Mutating a nanobody against a tick protein

The target is a putative secreted protein from Ixodes ricinus.

Target sequence: MARFIRVVLVILLAYQYADVVNGAADENSLPEFVKNKRDLFGKLKEICYKEYNTRVVASPDLRNCRVTCATGLFHGLFGSGSTVSLKSHEPCDNDAYCDKGQCVYFA

Starting nanobody, numbered sequentially along the chain: QVQLQESGGGLVQPGGSLRLSCAASGDVSSIYSMGWYRQSPGKQRELVATIYRDYPPAHVYSVKGRFTISRENAKNAWYLQMNSLKPEDTGVYYCHAEISETDDSWGQGTQVTVSS

Modelled complex:
Amino acid sequence: MARFIRVVLVILLAYQYADVVNGAADENSLPEFVKNKRDLFGKLKEICYKEYNTRVVASPDLRNCRVTCATGLFHGLFGSGSTVSLKSHEPCDNDAYCDKGQCVYFA
Amino acid sequence: QVQLQESGGGLVQPGGSLRLSCAASGDVSSIYSMGWYRQSPGKQRELVATIYRDYPPAHVYSVKGRFTISRENAKNAWYLQMNSLKPEDTGVYYCHAEISETDDSWGQGTQVTVSS
Repeated sequence: MARFIRVVLVILLAYQYADVVNGAADENSLPEFVKNKRDLFGKLKEICYKEYNTRVVASPDLRNCRVTCATGLFHGLFGSGSTVSLKSHEPCDNDAYCDKGQCVYFA
Repeated sequence: QVQLQESGGGLVQPGGSLRLSCAASGDVSSIYSMGWYRQSPGKQRELVATIYRDYPPAHVYSVKGRFTISRENAKNAWYLQMNSLKPEDTGVYYCHAEISETDDSWGQGTQVTVSS
């Protein structure tokens, strides 16, 4: 029991550390046109969680209304990732949001 | 349960204007958003403009400032005013109604040709 618990804790710690060490994106990866980077990045994490059961965002690509979620054994460390289209009014440019994967302008 | 009928397409010279109309019938109160799409020869259908219940009208970059989507609630009608038309605007224009994430309706399309 104790060895199993220690192995599980090491694995869980590695997953948390992988978010920081392996170059996963964070809220500071978002472009300057994003007004609330924390809020948007939280939405991107939830999108990746719903689609691919991972809260690790490999790369946002807001101008193309896409996000790449870190999937696979090493959270996409070897270039593995799964892309999701952004469809729910995520900012993609100044005065623009994503609609059905397309960046649309309201000004 | 929503039926859409487009009209107003035709042949126009470059720099000209057209106004497309989309009449909706059936359960129109269920419509969450309306959009205009176009399909040019040899290309996939692409979004042109969209209008949501709770958002301002929005347009793709290539038509921004030239096209305007609008609605007339009393007639259950949506419009696409197209000004300063270019040959690259040629295509079949479709009206689209979104009812839910998985439920939508399309019109039959109306041809727009911009040519000398």

Every structure and binding outcome here is a computed prediction, not a measurement.

Problem. Is a binder with alanine in place of Thr50, aspartate in place of Pro57, phenylalanine in place of Ala58 and serine in place of His59 predicted to improve on our baseline, the starting nanobody?

Solution. No, it is a large step backward. In the baseline's CDR2 loop, Thr50 hydrogen-bonds to target Asp99, Ala58 nestles against target Tyr97, Val104 and Phe106, and His59 pairs backbones with target Tyr105. The mutant cannot be placed reliably. Phenylalanine may overfill alanine's space, but any of the mutations could contribute.

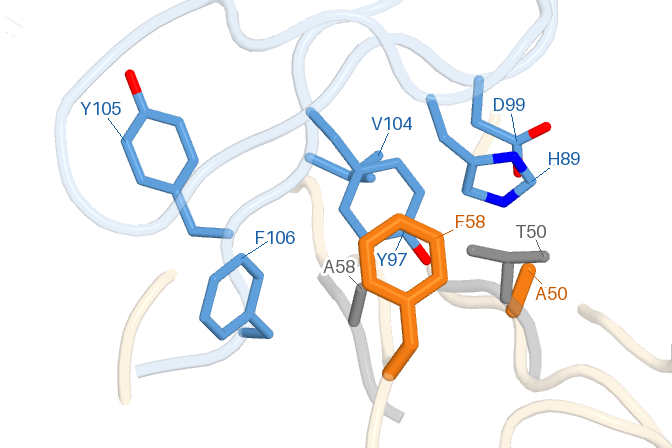
Phenylalanine at 58 and alanine at 50, overlaid on the baseline pose near target Tyr97, Asp99 and Val104, with old side chains gray, new ones orange and target residues blue. These views use one predicted model apiece and draw its polar contacts as dashes; the text counts only contacts that most of the models share.

Problem. Do arginine in place of Tyr52 and glycine in place of Asp54 give the binder better predicted affinity?

Solution. No, about equal affinity, so the baseline stays. Binder Tyr52 rests against target His89 and hydrogen-bonds to Asp99. Arginine engages the same pair, with a hydrogen bond to the histidine and a salt bridge to the aspartate, apparently an even trade. Binder position 54 makes no lasting contact either way.

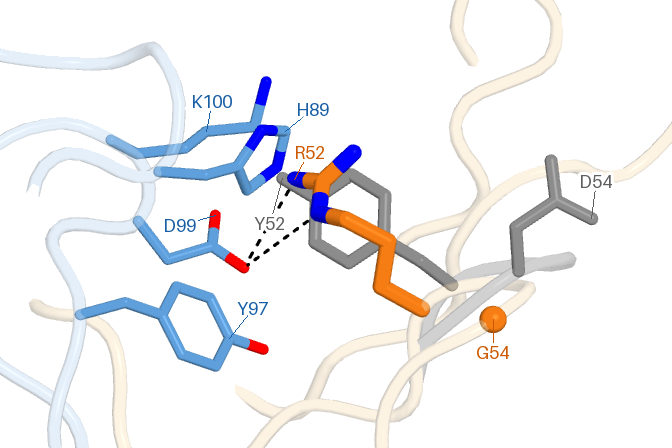
Arginine at 52 and glycine at 54, with target His89 and Asp99.

Problem. Comment on whether tryptophan in place of the binder's Tyr52, with methionine in place of Glu98, favors or disfavors predicted binding.

Solution. It does neither, and is not kept. Tryptophan preserves tyrosine's contacts with target His89 and Asp99, hydrogen bond included. In CDR3, methionine lies against target Lys100 where glutamate forms a salt bridge. Binder Lys64 also loses its hydrogen bond to the backbone of target Ala107.

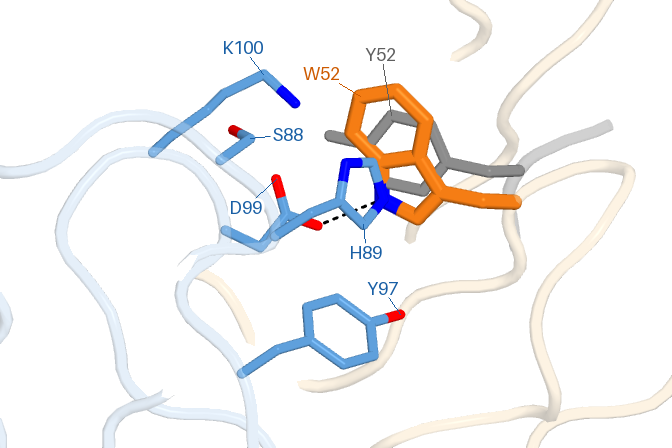
Tryptophan at 52, with target His89, Asp99 and Lys100.

Problem. Would you expect an improvement from a binder with tyrosine in place of Thr50, phenylalanine in place of Tyr52, asparagine in place of Pro56 and valine in place of His59?

Solution. No, the prediction is far worse, with no dependable binding arrangement. Both side chains that hydrogen-bond to target Asp99 are replaced. Phenylalanine has no hydroxyl, and tyrosine holds its own much farther out than threonine does, so the aspartate may be left without partners.

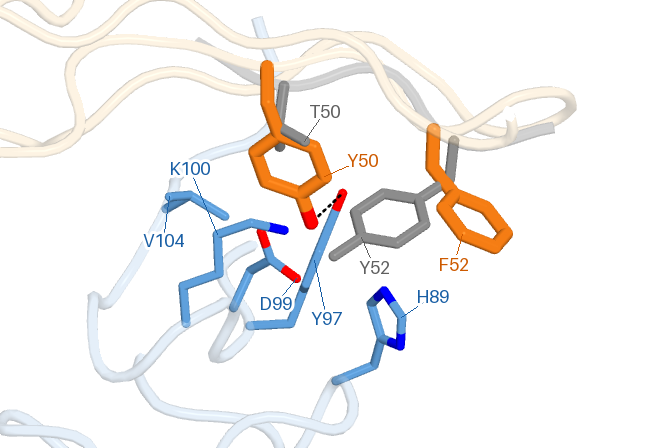
Tyrosine at 50 and phenylalanine at 52, with target His89 and Asp99.

Problem. Does the binder gain predicted affinity from glutamate in place of Tyr55, glycine in place of Pro57, leucine in place of Ala58 and lysine in place of His59?

Solution. No, predicted affinity is much poorer, and the new contacts are uncertain. Binder Tyr55 lies against the rings of target His89 and Tyr97, a surface that a charged carboxylate may suit poorly. Position 58 also grows again.

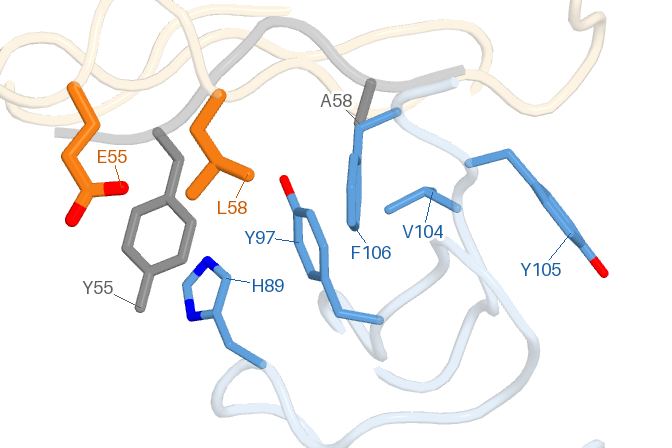
Leucine at 58 and glutamate at 55, overlaid on the baseline pose near target His89, Tyr97 and Val104.

Problem. Is binding favored or disfavored by serine in place of the binder's Tyr55 and isoleucine in place of Ala58?

Solution. It is strongly disfavored in the prediction, which yields no convincing complex. Serine probably cannot cover target His89 and Tyr97 as tyrosine does, while branched isoleucine may crowd target Val104 and Phe106. The two effects cannot be separated here.

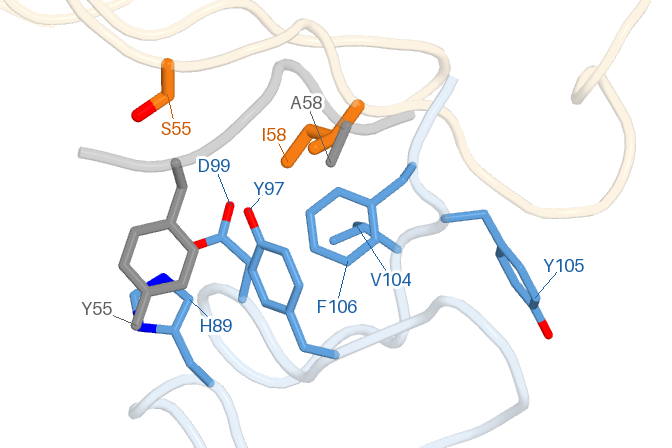
Isoleucine at 58 and serine at 55, with target His89, Tyr97, Val104 and Phe106.

Problem. Can you say whether tyrosine in place of Thr50, phenylalanine in place of both Tyr55 and Ala58, and asparagine in place of His59 are predicted to improve the binder?

Solution. No, they set it far back and leave its position on the target unresolved. The mutation at 55 retains a ring for target His89 and Tyr97, so suspicion falls more on the large rings replacing small side chains at 50 and 58.

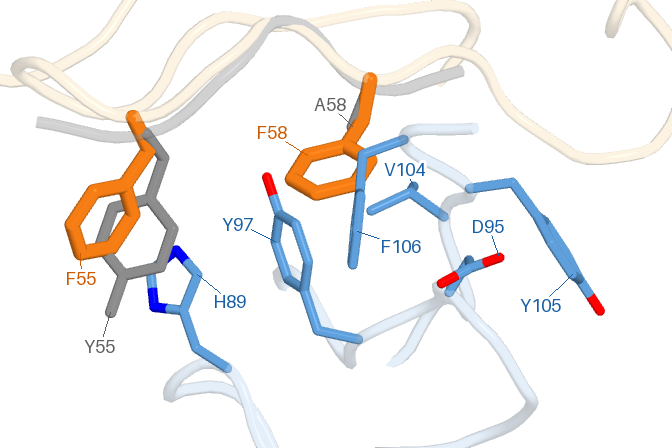
Phenylalanines at 55 and 58, overlaid on the baseline pose near target His89, Tyr97 and Phe106.

Problem. Do alanine in place of Ser33, arginine in place of Tyr52 and leucine in place of Tyr55 give the binder better affinity than the baseline has?

Solution. Yes, better predicted affinity, and this becomes the baseline. Binder Arg52 hydrogen-bonds to target His89, forms a salt bridge with Asp99 and touches Tyr97, despite the like charge of target Lys100 nearby. Binder Leu55 keeps only the contact with target Tyr97, and Ala33 in CDR1 has no steady partner. The hydrogen bonds from binder Thr50 and Lys64 disappear. Arginine brought no gain alongside glycine at 54, so the benefit may depend on the combination.

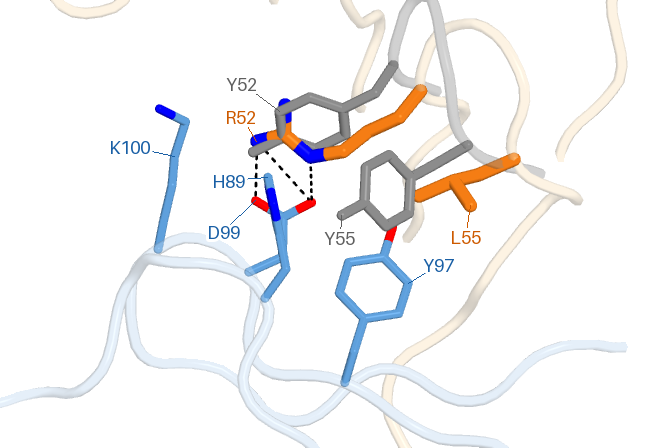
Arginine at 52 and leucine at 55, with target His89, Tyr97, Asp99 and Lys100.

Problem. Consider a binder with asparagine in place of Thr50, alanine in place of Leu55, leucine in place of Pro56 and methionine in place of Glu98. Is binding favored or disfavored?

Solution. Predicted binding is heavily disfavored, and no trustworthy contacts emerge. In the baseline, binder Leu55 meets target Tyr97, Pro56 meets target Phe106, and Glu98 pairs with target Lys100. Trimming a hydrophobic contact while removing a salt bridge may be too much together.

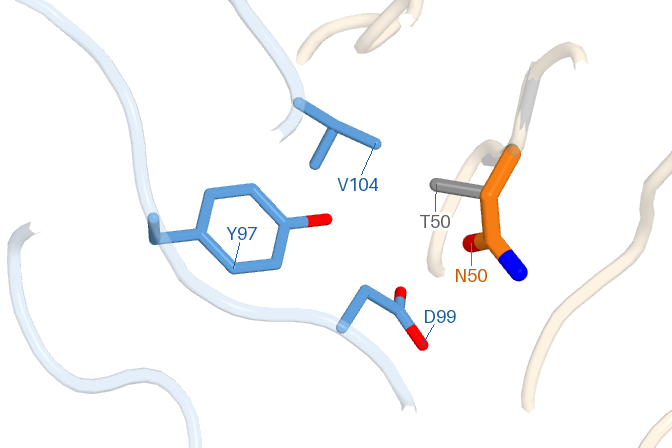
Asparagine at 50, overlaid on the baseline pose near target Tyr97, Asp99 and Val104.

Problem. Is a binder with histidine in place of Thr50 and tryptophan in place of Pro57 predicted to be an improvement?

Solution. No, it is a major setback, with no clear docking. Binder Thr50 only grazes target Tyr97, Asp99 and Val104, while Pro57 shares a backbone hydrogen bond with target Ala107. Bulky rings might disturb this close approach of the chains.

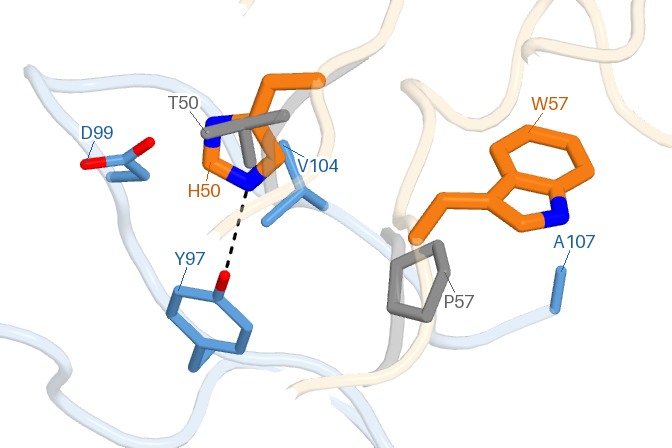
Histidine at 50 and tryptophan at 57, with target Asp99, Val104 and Ala107.

Problem. Does affinity rise with valine in place of the binder's Pro56, glutamine in place of Ala58 and leucine in place of His59?

Solution. No, modelled affinity falls sharply, and the binder's placement is doubtful. This stretch normally runs along target Val104, Tyr105 and Phe106. Glutamine brings a longer, polar side chain to a largely hydrophobic spot, which could disrupt the backbone pairing next door.

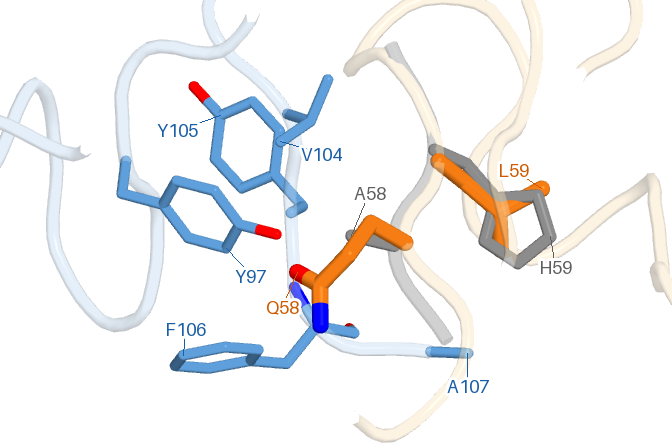
Glutamine at 58 and leucine at 59, with target Val104, Tyr105 and Phe106.

Problem. Comment on how threonine in place of the binder's Arg52 and leucine in place of Ala58 affect binding.

Solution. They greatly disfavor predicted binding, leaving no reliable structure to inspect. Threonine is neutral and probably too short to link target His89 and Asp99 as arginine does. Leucine again puts bulk where a methyl group already reaches the target.

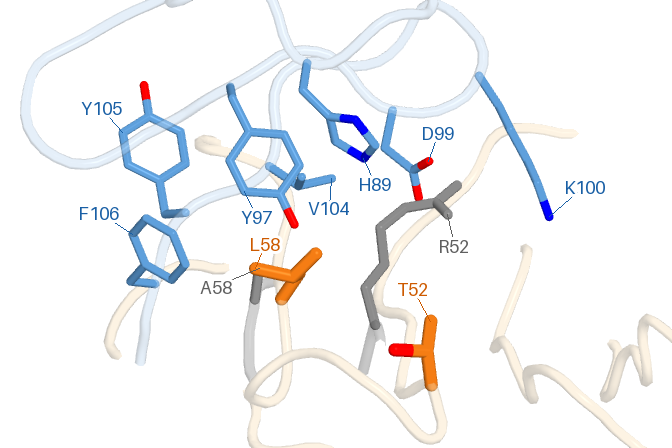
Leucine at 58 and threonine at 52, with target His89, Asp99 and Val104.

Problem. Would glutamate in place of Pro56, arginine in place of His59 and tryptophan in place of Glu98 improve the binder?

Solution. No, the prediction takes a long step backward and settles on no credible complex. Tryptophan cannot form the salt bridge to target Lys100, and glutamate puts a charge where proline meets target Phe106. Either may matter, as may the mutation at 59. Keeping binder Ala58 is evidently not enough.

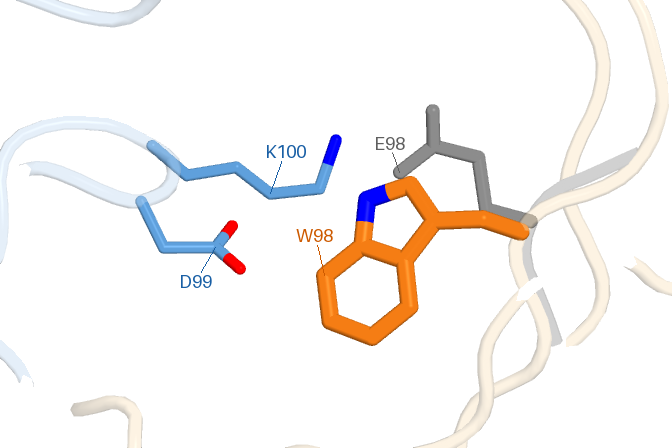
Tryptophan at 98, overlaid on the baseline pose near target Asp99 and Lys100.

Problem. Do glycine in place of Pro56 and glutamate in place of Asp104 give the binder better affinity?

Solution. Yes, computed affinity is better, and both mutations join the baseline. Glycine gives up proline's contact with target Phe106, but binder Leu55 now reaches that ring, perhaps because the loop bends more freely. Binder position 104, in CDR3, has no steady contact before or after, so the contacts do not reveal its role.

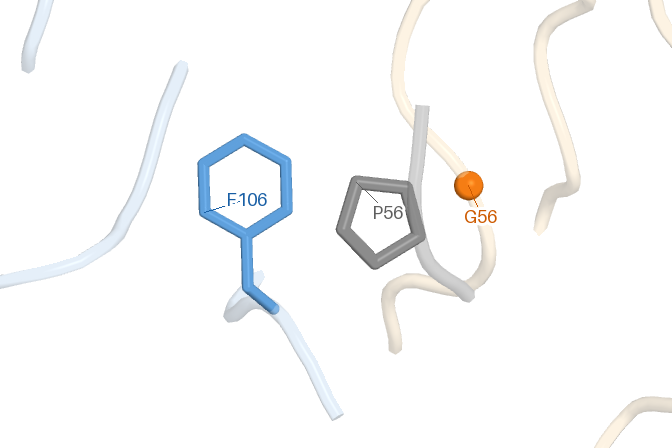
Glycine at 56, with target Phe106.

Problem. Does tyrosine in place of both Leu55 and Ala58 of the binder favor or disfavor binding?

Solution. It strongly disfavors predicted binding, and the interface becomes uncertain. Binder Leu55 now touches target His89, Tyr97 and Phe106, while Ala58 sits against target Tyr97 and Val104. Since the starting nanobody accommodates tyrosine at 55, crowding at 58 is the likelier reason the arrangement is lost.

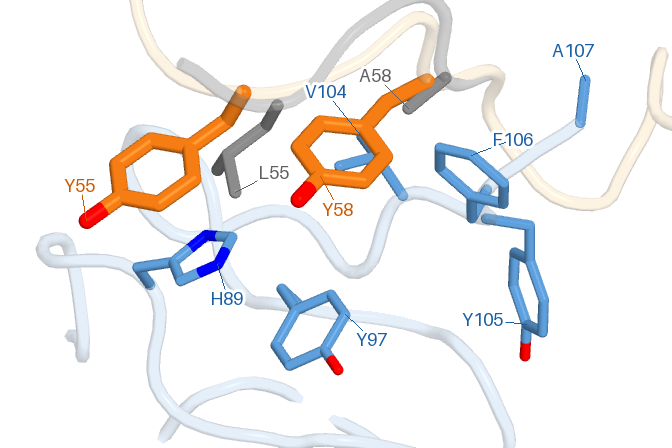
Tyrosines at 58 and 55, with target His89, Tyr97, Val104 and Phe106.

Problem. Should we expect a binder with asparagine in place of Thr50 and leucine in place of Ala58 to improve on the baseline?

Solution. No, it is predicted to be far worse, with no well-defined fit. Binder Thr50 only brushes target Tyr97 and Asp99, whereas Ala58 sits snugly. Every design that enlarges 58 has fared badly, suggesting a size limit, though always with other mutations present.

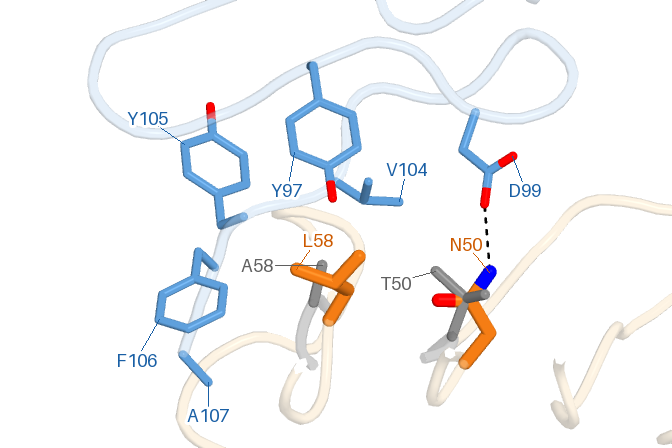
Leucine at 58 and asparagine at 50, with target Tyr97, Asp99 and Val104.

Problem. Is the binder's affinity better with histidine in place of Arg52, tyrosine in place of Leu55, phenylalanine in place of Pro57 and aspartate in place of Glu98?

Solution. No, predicted affinity is much poorer, and here we can inspect the new contacts. Binder His52 scarcely reaches target His89 and loses both the hydrogen bond to it and the salt bridge to Asp99. Binder Tyr55 misses target Phe106, and binder Lys64 leaves target Tyr105. Binder Phe57 keeps the backbone bond to target Ala107, and Asp98 the salt bridge to target Lys100, so the mutations at 52 and 55 seem the likelier causes.

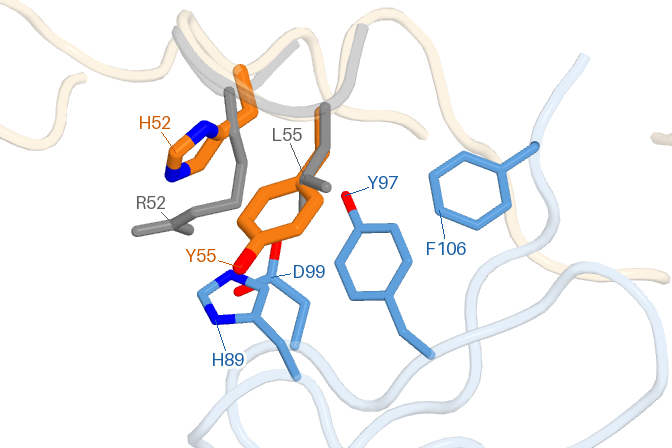
Tyrosine at 55 and histidine at 52, with target His89, Tyr97, Asp99 and Phe106.

Problem. Comment on whether binding is favored by asparagine in place of the binder's Tyr32, leucine in place of Met34, glycine in place of Asp54 and phenylalanine in place of Leu55.

Solution. Predicted binding is favored, and all four mutations are kept. Binder Phe55 meets target His89, Tyr97 and Phe106 as leucine does, and its ring may suit those rings better. Binder Ala58 trades target Tyr97 for Phe106, and binder Glu104 gains a salt bridge to target Lys100. Positions 32, 34 and 54 make no steady contact but could reshape the loops, so no single mutation earns the credit.

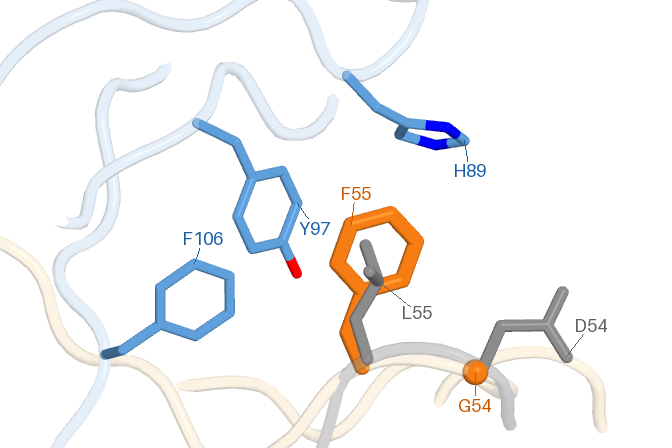
Phenylalanine at 55 and glycine at 54, with target His89, Tyr97 and Phe106.

This design is the best overall, predicted to bind far better than the start, with moderate confidence in its interface. It carries the new residues Asn32, Ala33, Leu34, Arg52, Gly54, Phe55, Gly56 and Glu104.

Final sequence: QVQLQESGGGLVQPGGSLRLSCAASGDVSSINALGWYRQSPGKQRELVATIRRGFGPAHVYSVKGRFTISRENAKNAWYLQMNSLKPEDTGVYYCHAEISETDESWGQGTQVTVSS

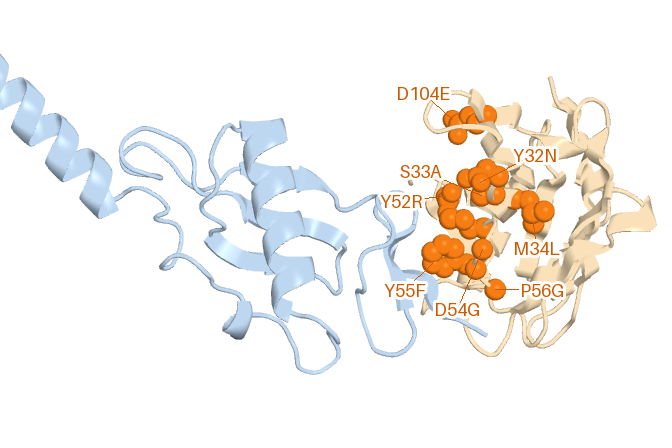
The whole final complex, with the target pale blue, the binder pale orange and side chains that differ from the start as orange spheres.

What, then, does this target want? The predictions favor an interface carried mainly by CDR2. At binder position 52 they favor a long hydrogen-bond donor that spans target His89 and Asp99: arginine serves, with tyrosine and tryptophan comparable in early designs. At 55 they favor hydrophobic leucine or phenylalanine against target His89, Tyr97 and Phe106, with glycine beside it at 56. Position 58 is best kept as alanine, between the backbone bonds from binder Pro57 and His59 to target Ala107 and Tyr105.

Around this core, binder glutamates at 98 and 104 pair with target Lys100, although methionine at 98 is tolerated in one design. From the binder's framework, Leu47 rests on target Gln102 and Val104, and Tyr61 and Lys64 on target Tyr105.

The predictions argue against enlarging binder position 58, shortening 52, or making 55 small or charged. Every design that alters binder Thr50, Pro57 or His59 also fares far worse. Because all these mutations come in groups, each warning is an inference from a pattern.